# Nanobody variants against an antibiotic biosynthesis monooxygenase

An arginine on a helix, close to a pair of glutamates, marked the site examined on the target, an antibiotic biosynthesis monooxygenase from Actinomycetota. The site also took in a largely polar loop and several hydrophobic strand residues.

Target sequence: MIIVSGFLRVDPSQRGAYLEAALDVIRAARAASGCLDFCLSADPLEEDRINIVEHWESLESVEAFRGSGPSEDQQSTITEASVTQHEIASSISLT

Starting nanobody: QLQLQESGPGLVKPSETLSLTCTVSGGSVITTGTYWGWIRQPPGKGLEWIGDINYRGTTNYNPSLENRVTISVDTSKNQFSLKLSSVTAADTAVYYCARIQYIGGIRNSNGVRGQGTLVTVSS

The two are predicted to dock like this:
Amino acid sequence: MIIVSGFLRVDPSQRGAYLEAALDVIRAARAASGCLDFCLSADPLEEDRINIVEHWESLESVEAFRGSGPSEDQQSTITEASVTQHEIASSISLT
Amino acid sequence: QLQLQESGPGLVKPSETLSLTCTVSGGSVITTGTYWGWIRQPPGKGLEWIGDINYRGTTNYNPSLENRVTISVDTSKNQFSLKLSSVTAADTAVYYCARIQYIGGIRNSNGVRGQGTLVTVSS
Repeated sequence: MIIVSGFLRVDPSQRGAYLEAALDVIRAARAASGCLDFCLSADPLEEDRINIVEHWESLESVEAFRGSGPSEDQQSTITEASVTQHEIASSISLT
Repeated sequence: QLQLQESGPGLVKPSETLSLTCTVSGGSVITTGTYWGWIRQPPGKGLEWIGDINYRGTTNYNPSLENRVTISVDTSKNQFSLKLSSVTAADTAVYYCARIQYIGGIRNSNGVRGQGTLVTVSS
């Protein structure tokens, strides 16, 4: 299983618009084969920060999604990005 | 530092195939999570994503071009290439190769790209 997690930073005045523009990508990801979860969320403490969590069944499923989204090359106001892909050996449910 | 350089003919006749190669230096095309792509800018227009490929051979094409485009990677030469068949004057543009990253599912082609090469389609 694959976890992709981290954050983006944008100008605080642009964060709302960035997240609104991302809604179609989030919908497409959650409908994609092998997507277990996909989330972009405003950070509650830092106004320029967007948190990212993606959960995928396999490397193949996340790679297939990354190229299948909308064909438009979107201009980005990202001032910083720190996003990492992790291969997960095991999972334990806490609920 | 990672550098990308386009090469190929600057003049192509109508109905023929446009062929470009991108040479990657200062890094490897064999990089998990990275896509290697082609974008173009027709005169007086915005940037258009053509397609991309990862080192494992997974290709993605712009639906408006997918019946005419082939992107390939040669990991032994650290290169990737574009072939666009049946070209017309509408395919005249500056062509760029680029490192493409998908961050939060959103394509980002602004980080690292070549200088660009003008390809003119003319009889």

All structures and outcomes were computed, not measured in an assay. Numbering runs sequentially along each chain rather than by an antibody scheme. Every edit was made in the binder, whose three binding loops are called CDR1, CDR2 and CDR3.

## 1. G104Y/R107H

In CDR3, G104 grazed target V25, F38, L40, I52 and E54, while R107 hydrogen-bonded to the backbone of target P70 and S71 and lay against S71 and D73. Predicted binding suffered greatly, and the starting design was retained. No reliable pose emerged. Crowding at 104 and lost hydrogen bonds at 107 were both plausible causes.

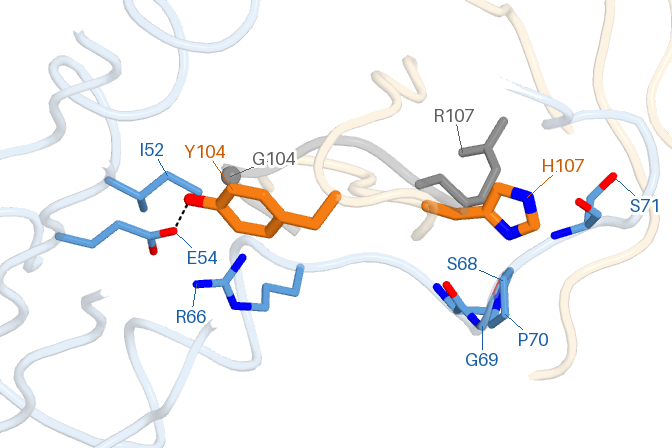
G104Y/R107H near target I52, E54, P70 and S71, with old side chains in gray, new ones in orange and target residues in blue. Dashes in these pictures mark polar contacts in a single prediction; some don't hold up in repeat predictions, and the text doesn't count them.

## 2. G33W

G33 in CDR1 made only glancing contact with target R66. When tryptophan replaced it, the binder was predicted to bind worse, and the edit was dropped. The complex could not be modelled with confidence, perhaps because an indole ring needed more room than was available.

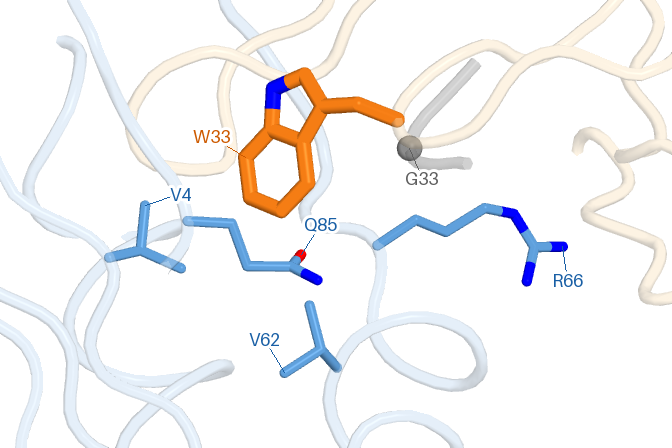
G33W beside target V4, V62, R66 and Q85.

## 3. Y102F

Y102 in CDR3 rested on target R66 and G67. Carrying Y102F, the nanobody was predicted to be a stronger binder and became the best design so far. F102 stayed on R66, and neighbouring I103 gained contact with target A81. Binder Y35 lost its hydrogen bond to the target E63 backbone, R56 its salt bridge to E60, and I106 its contact with Y18. Removing the hydroxyl may have let CDR3 settle differently, but the contacts alone did not explain the gain.

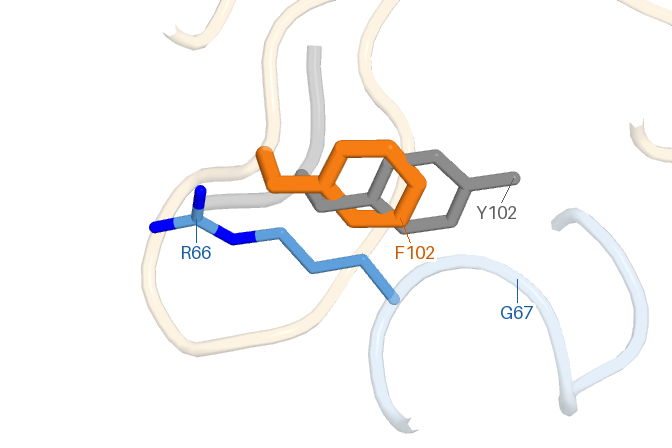
Y102F beside target R66 and G67.

## 4. I106F

I106 in CDR3 lay against target V25. The edit reduced predicted binding and was not kept. F106 reached target A22, V25, P70 and Q74, so wider contact brought no benefit. The rigid ring possibly fitted less comfortably than the smaller aliphatic chain.

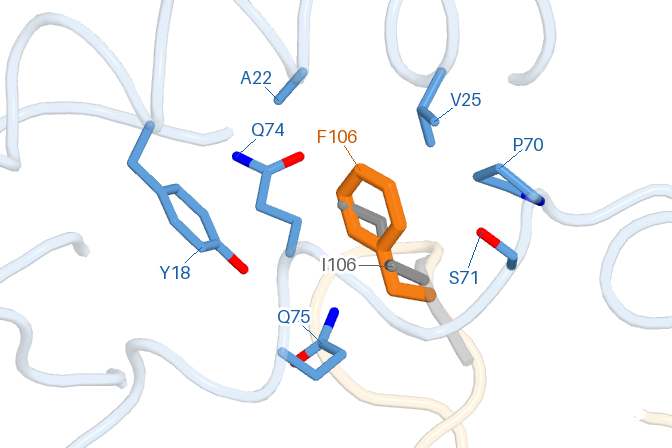
I106F among target A22, V25, P70 and Q74.

## 5. T32R/T58I

T32 in CDR1 brushed target Q85, and T58 in CDR2 had no consistent partner. With both edits, predicted binding came out stronger, and the pair was carried forward. R32 only skimmed target E87, as I58 did E63. Such marginal contacts did not explain the improvement, and neither edit could be credited alone.

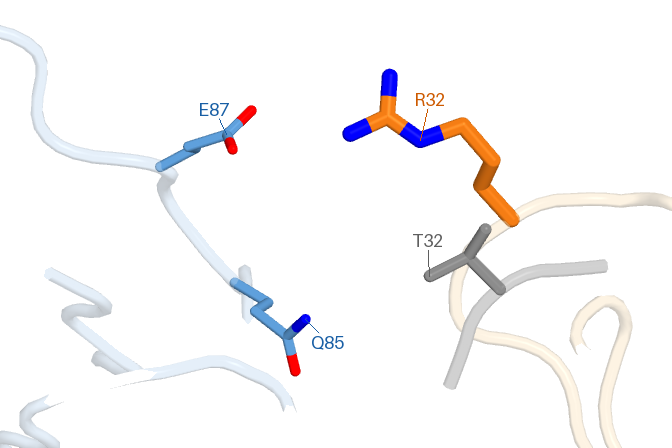
T32R near target Q85 and E87.

## 6. R56L/I103Y

R56 in CDR2 touched target L59 and formed a salt bridge with E63, while I103 in CDR3 nestled against target L8, I78 and A81. Modelled binding suffered badly, and the variant was discarded. The pose shifted: L56 had no lasting contact, and Y103 exchanged I78 for V83. Binder Y35 and the G104 backbone gained hydrogen bonds to target E63 and E54, respectively, while I106 left V25. The lost charge, the larger ring or both could have been responsible.

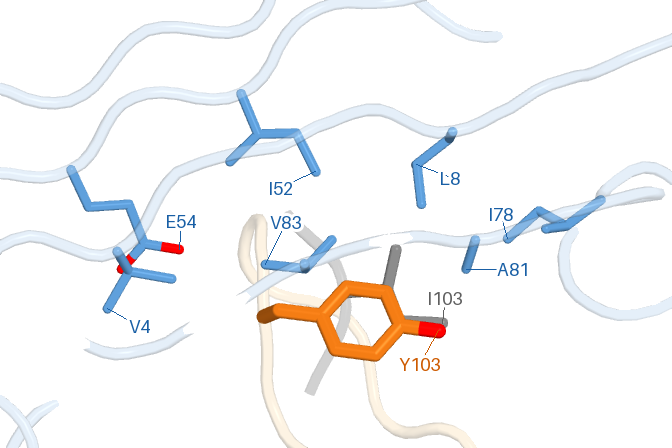
I103Y among target L8, I78, A81 and V83.

## 7. I106F

This edit recurred in the design containing T32R/T58I, where I106 touched target V25 and Q74. Once it was made, the binder was again expected to bind worse, so isoleucine stayed. F106 met target A22, V25 and P70 but not Q74. A loss in both backgrounds suggested that phenylalanine itself suited this spot poorly.

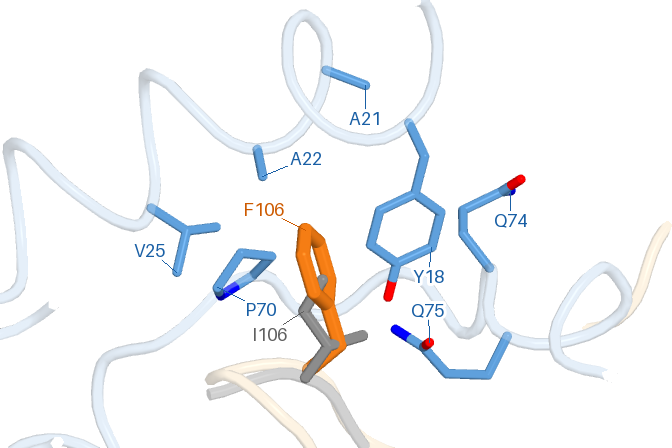
I106F near target A22, V25, P70 and Q74.

## 8. N110V

N110 in CDR3 leaned on target Q75 and hydrogen-bonded to its backbone. Carrying N110V, the nanobody was predicted to bind more weakly than the best design so far and was set aside. V110 still touched Q75, and the binder's S109 backbone gained a hydrogen bond to that residue, while I106 lost target Q74. Valine's side chain cannot hydrogen-bond, which probably mattered beside this polar loop.

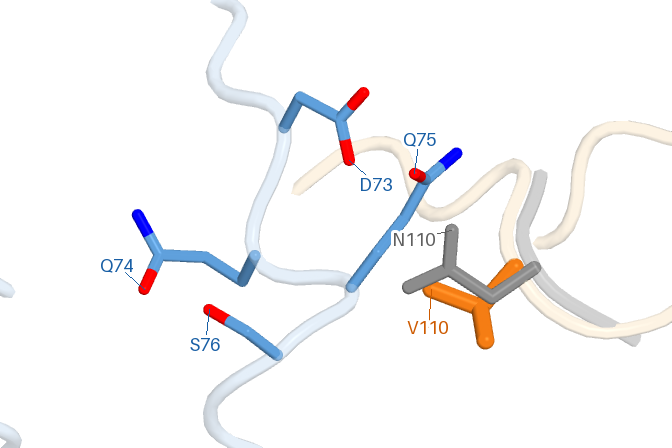
N110V alongside target D73, Q74, Q75 and S76.

## 9. G104K/R107L

G104 lay loosely against target V25, F38, L40, I52 and E54, and R107 now hydrogen-bonded to the backbone of target R66 and G69. These CDR3 edits sharply reduced computed binding and were rejected. The binder's placement became uncertain. Lysine may have been too large for the mostly hydrophobic space, and leucine could not supply arginine's hydrogen bonds.

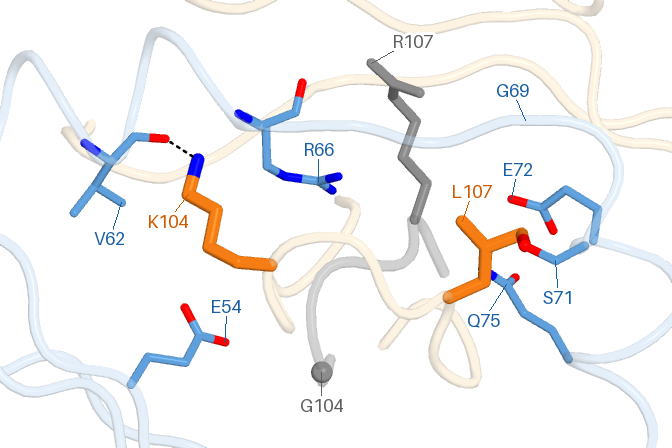
G104K/R107L near target E54, R66, G69 and S71.

## 10. R107Y

R107, the CDR3 partner of the target backbone at R66 and G69, was edited alone. With R107Y, predicted binding came out far weaker, and arginine was retained. No dependable pose was found. Replacing R107 was therefore damaging in itself, probably because its guanidinium group can donate hydrogen bonds to several backbone carbonyls in a way that tyrosine, histidine and leucine cannot.

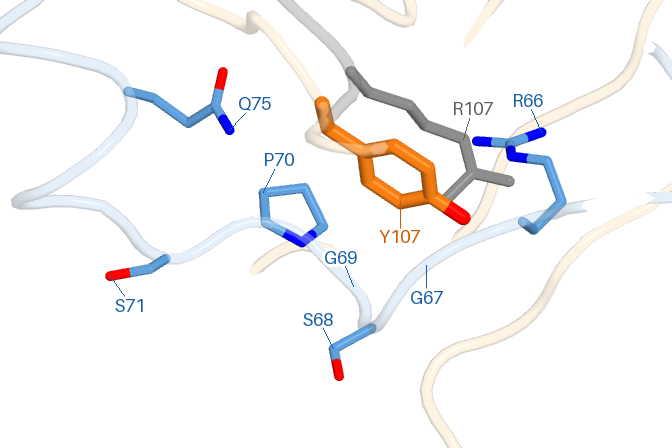
R107Y beside target R66, G69, P70 and S71.

## 11. N60D

N60 in CDR2 sat against target G67. Predicted binding suffered severely, and the edit was dropped. No trustworthy pose remained to inspect. Aspartate matches asparagine in size, so the likely cause was the new negative charge or the missing amide donor close to the target backbone.

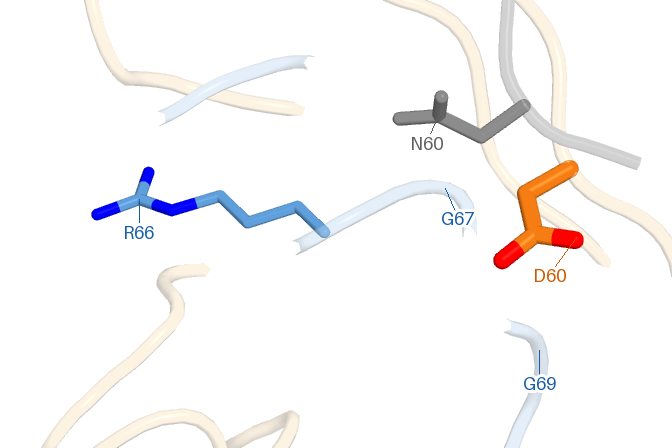
N60D near target R66, G67 and G69.

## 12. R32K/I100V

R32 in CDR1 just reached target E87, and I100 in CDR3 made no regular contact. When both were edited, the binder was predicted to bind better and became the best design so far. Neither K32 nor V100 engaged the target consistently. Binder N110 gained contact with target S76, and I106 lost Q74. An indirect adjustment of CDR3 was possible, but could not be assigned to either edit.

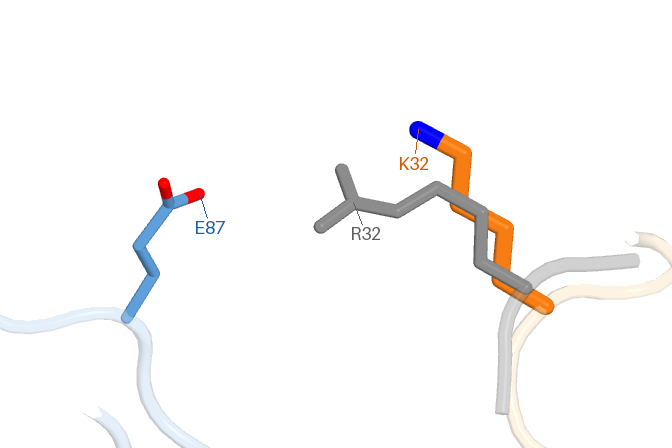
R32K beside target E87.

## 13. Y35T/G104S

Y35 in CDR1 rested on target R66, and G104 in CDR3 lightly touched target V25, F38, L40, I52 and E54. Carrying both edits, the nanobody was computed to be a weaker binder and was not retained. T35 fell out of contact, S104 pressed on target L40, and binder N110 lost S76. Removing the ring, filling the space beside the glycine, or both may have contributed.

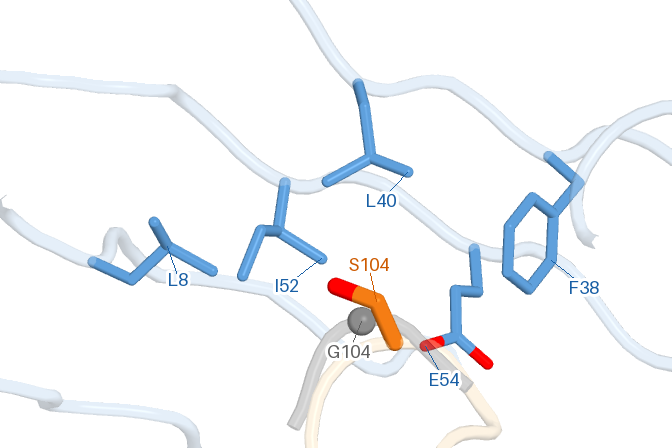
G104S among target F38, L40, I52 and E54.

## 14. Y35Q/I103M

Y35 in CDR1 contacted target R66, and I103 in CDR3 contacted target L8, I78 and A81. The pair greatly reduced predicted binding and was discarded. Q35 found no stable partner, and M103 kept L8 and A81 but missed I78. Binder R56 lost its packing against target L59 and E63, along with an E60 salt bridge that had re-formed in the best design so far. The disturbance thus appeared to spread to CDR2.

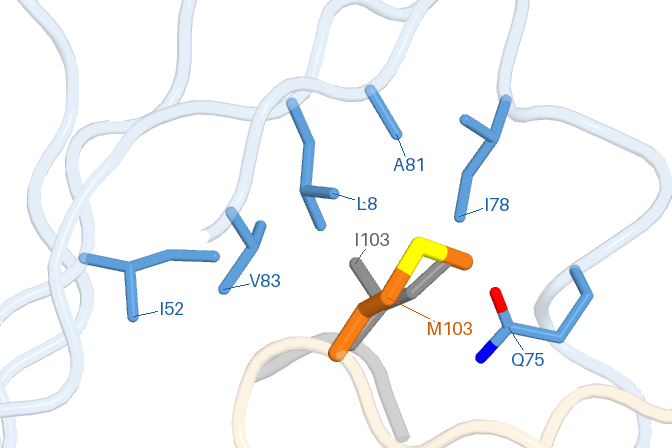
I103M among target L8, I78, A81 and V83.

## 15. R56Y

R56 in CDR2 lay along target L59 and E63 and formed salt bridges with E60 and E63. With R56Y, modelled binding came out weaker, so arginine stayed. Y56 kept only L59. Binder Y35 moved its packing from target R66 to E63 and hydrogen-bonded to both, which apparently did not make up for the lost charge pairing.

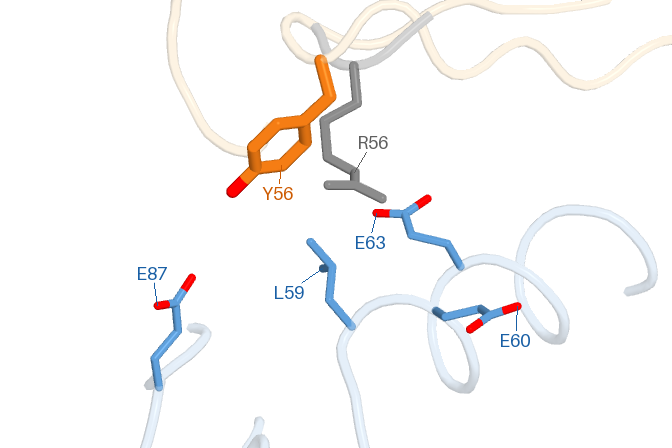
R56Y beside target L59, E60 and E63.

## 16. I58L/F102S

I58 in CDR2 grazed target E63, and F102 in CDR3 lay on target R66. Predicted binding suffered heavily, and neither edit was kept. L58 brushed E63 and A64, and S102 still touched R66. Binder Y35 regained its hydrogen bond to the E63 backbone, but N54 lost its own bond to E63, and R56 its packing against L59 and E63. Losing the aromatic ring seemed the likelier cause, although it was not tested alone.

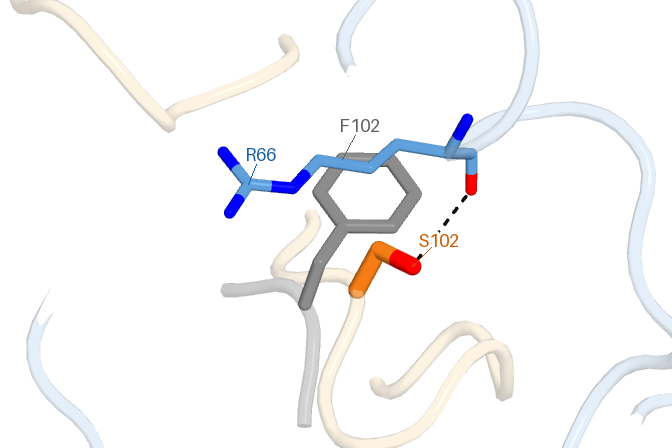
F102S beside target R66.

## 17. Y35T/R56I

Y35 in CDR1 leaned on target R66, while R56 in CDR2 touched target L59 and paired with E60 and E63. When both were replaced, the binder was expected to bind worse, and the variant was dropped. T35 had no persistent contact, and I56 held only L59. As with tyrosine at 56, hydrophobic contact probably could not replace the salt bridges, though the loss of Y35 may also have counted.

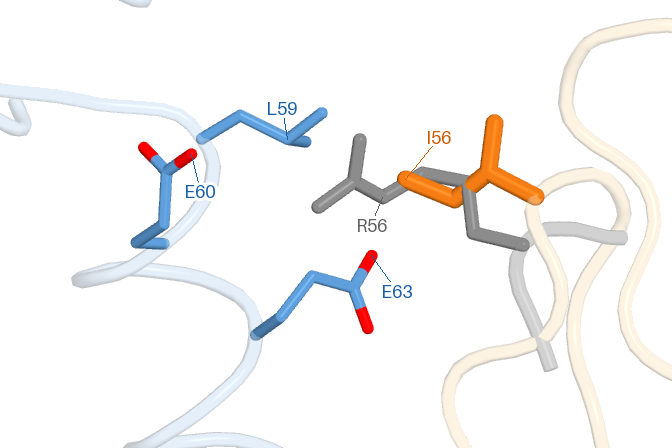
R56I near target L59, E60 and E63.

## 18. G105I

G105 in CDR3 made faint contact with target V25, F38, E54, F65 and P70. Carrying G105I, the nanobody was predicted to be a far weaker binder and was rejected. It could not be placed reliably on the target. Despite the hydrophobic surroundings, a branched side chain probably lacked room or prevented a backbone turn that glycine allowed.

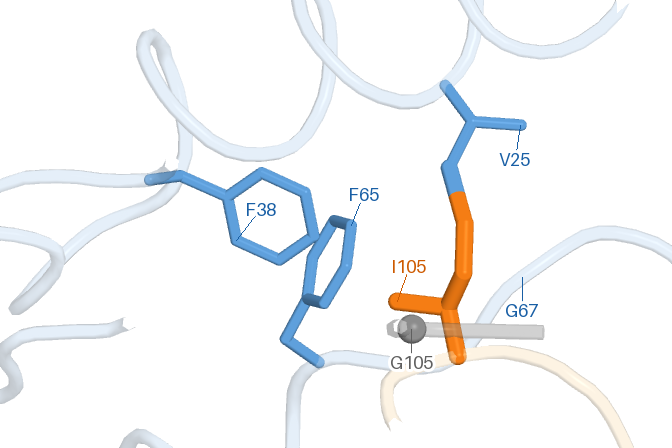
G105I among target V25, F38, F65 and G67.

## The best design and what the target favored

The best design overall was variant 12, which differed from the start by T32K/T58I/I100V/Y102F. It was predicted to bind far better than the starting nanobody, and its interface was modelled with confidence.

Final sequence: QLQLQESGPGLVKPSETLSLTCTVSGGSVITKGTYWGWIRQPPGKGLEWIGDINYRGITNYNPSLENRVTISVDTSKNQFSLKLSSVTAADTAVYYCARVQFIGGIRNSNGVRGQGTLVTVSS

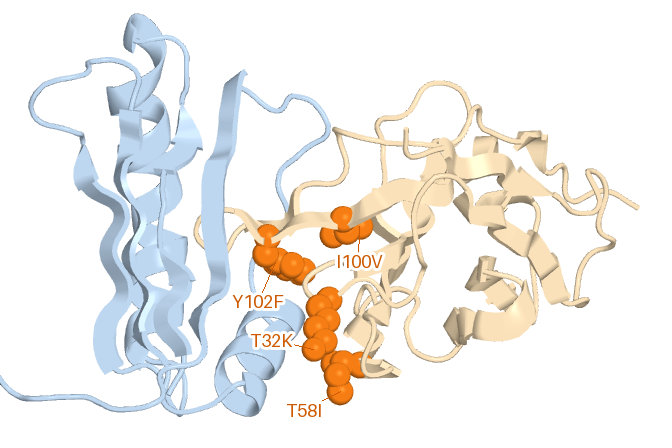
The final complex, with the target in pale blue, the binder in pale orange and side chains that differ from the start as orange spheres.

The predictions favored an interface carried by CDR3 and supported by CDR2. In CDR3, they preferred isoleucine at 103, against target L8, I78 and A81, and at 106, against V25, with glycines at 104 and 105 between them. The target's polar loop was best matched by hydrogen-bond donors, chiefly binder R107 and also N110. The unedited N108 added bonds to target E72 and S76.

Along the target helix, the predictions favored a positive R56 opposite E60 and E63, with the unedited N54 also bonding to E63. They preferred a neutral N60 against target G67 and the aromatic rings of F102 and Y35 against R66. The evidence for binder positions 35, 103 and 104 came only from paired edits.

The accepted edits were either conservative or at positions with little target contact. The predictions argued against enlarging G33, G104 or G105, replacing R56 or R107, placing a negative charge at 60, or introducing phenylalanine at 106 or valine at 110.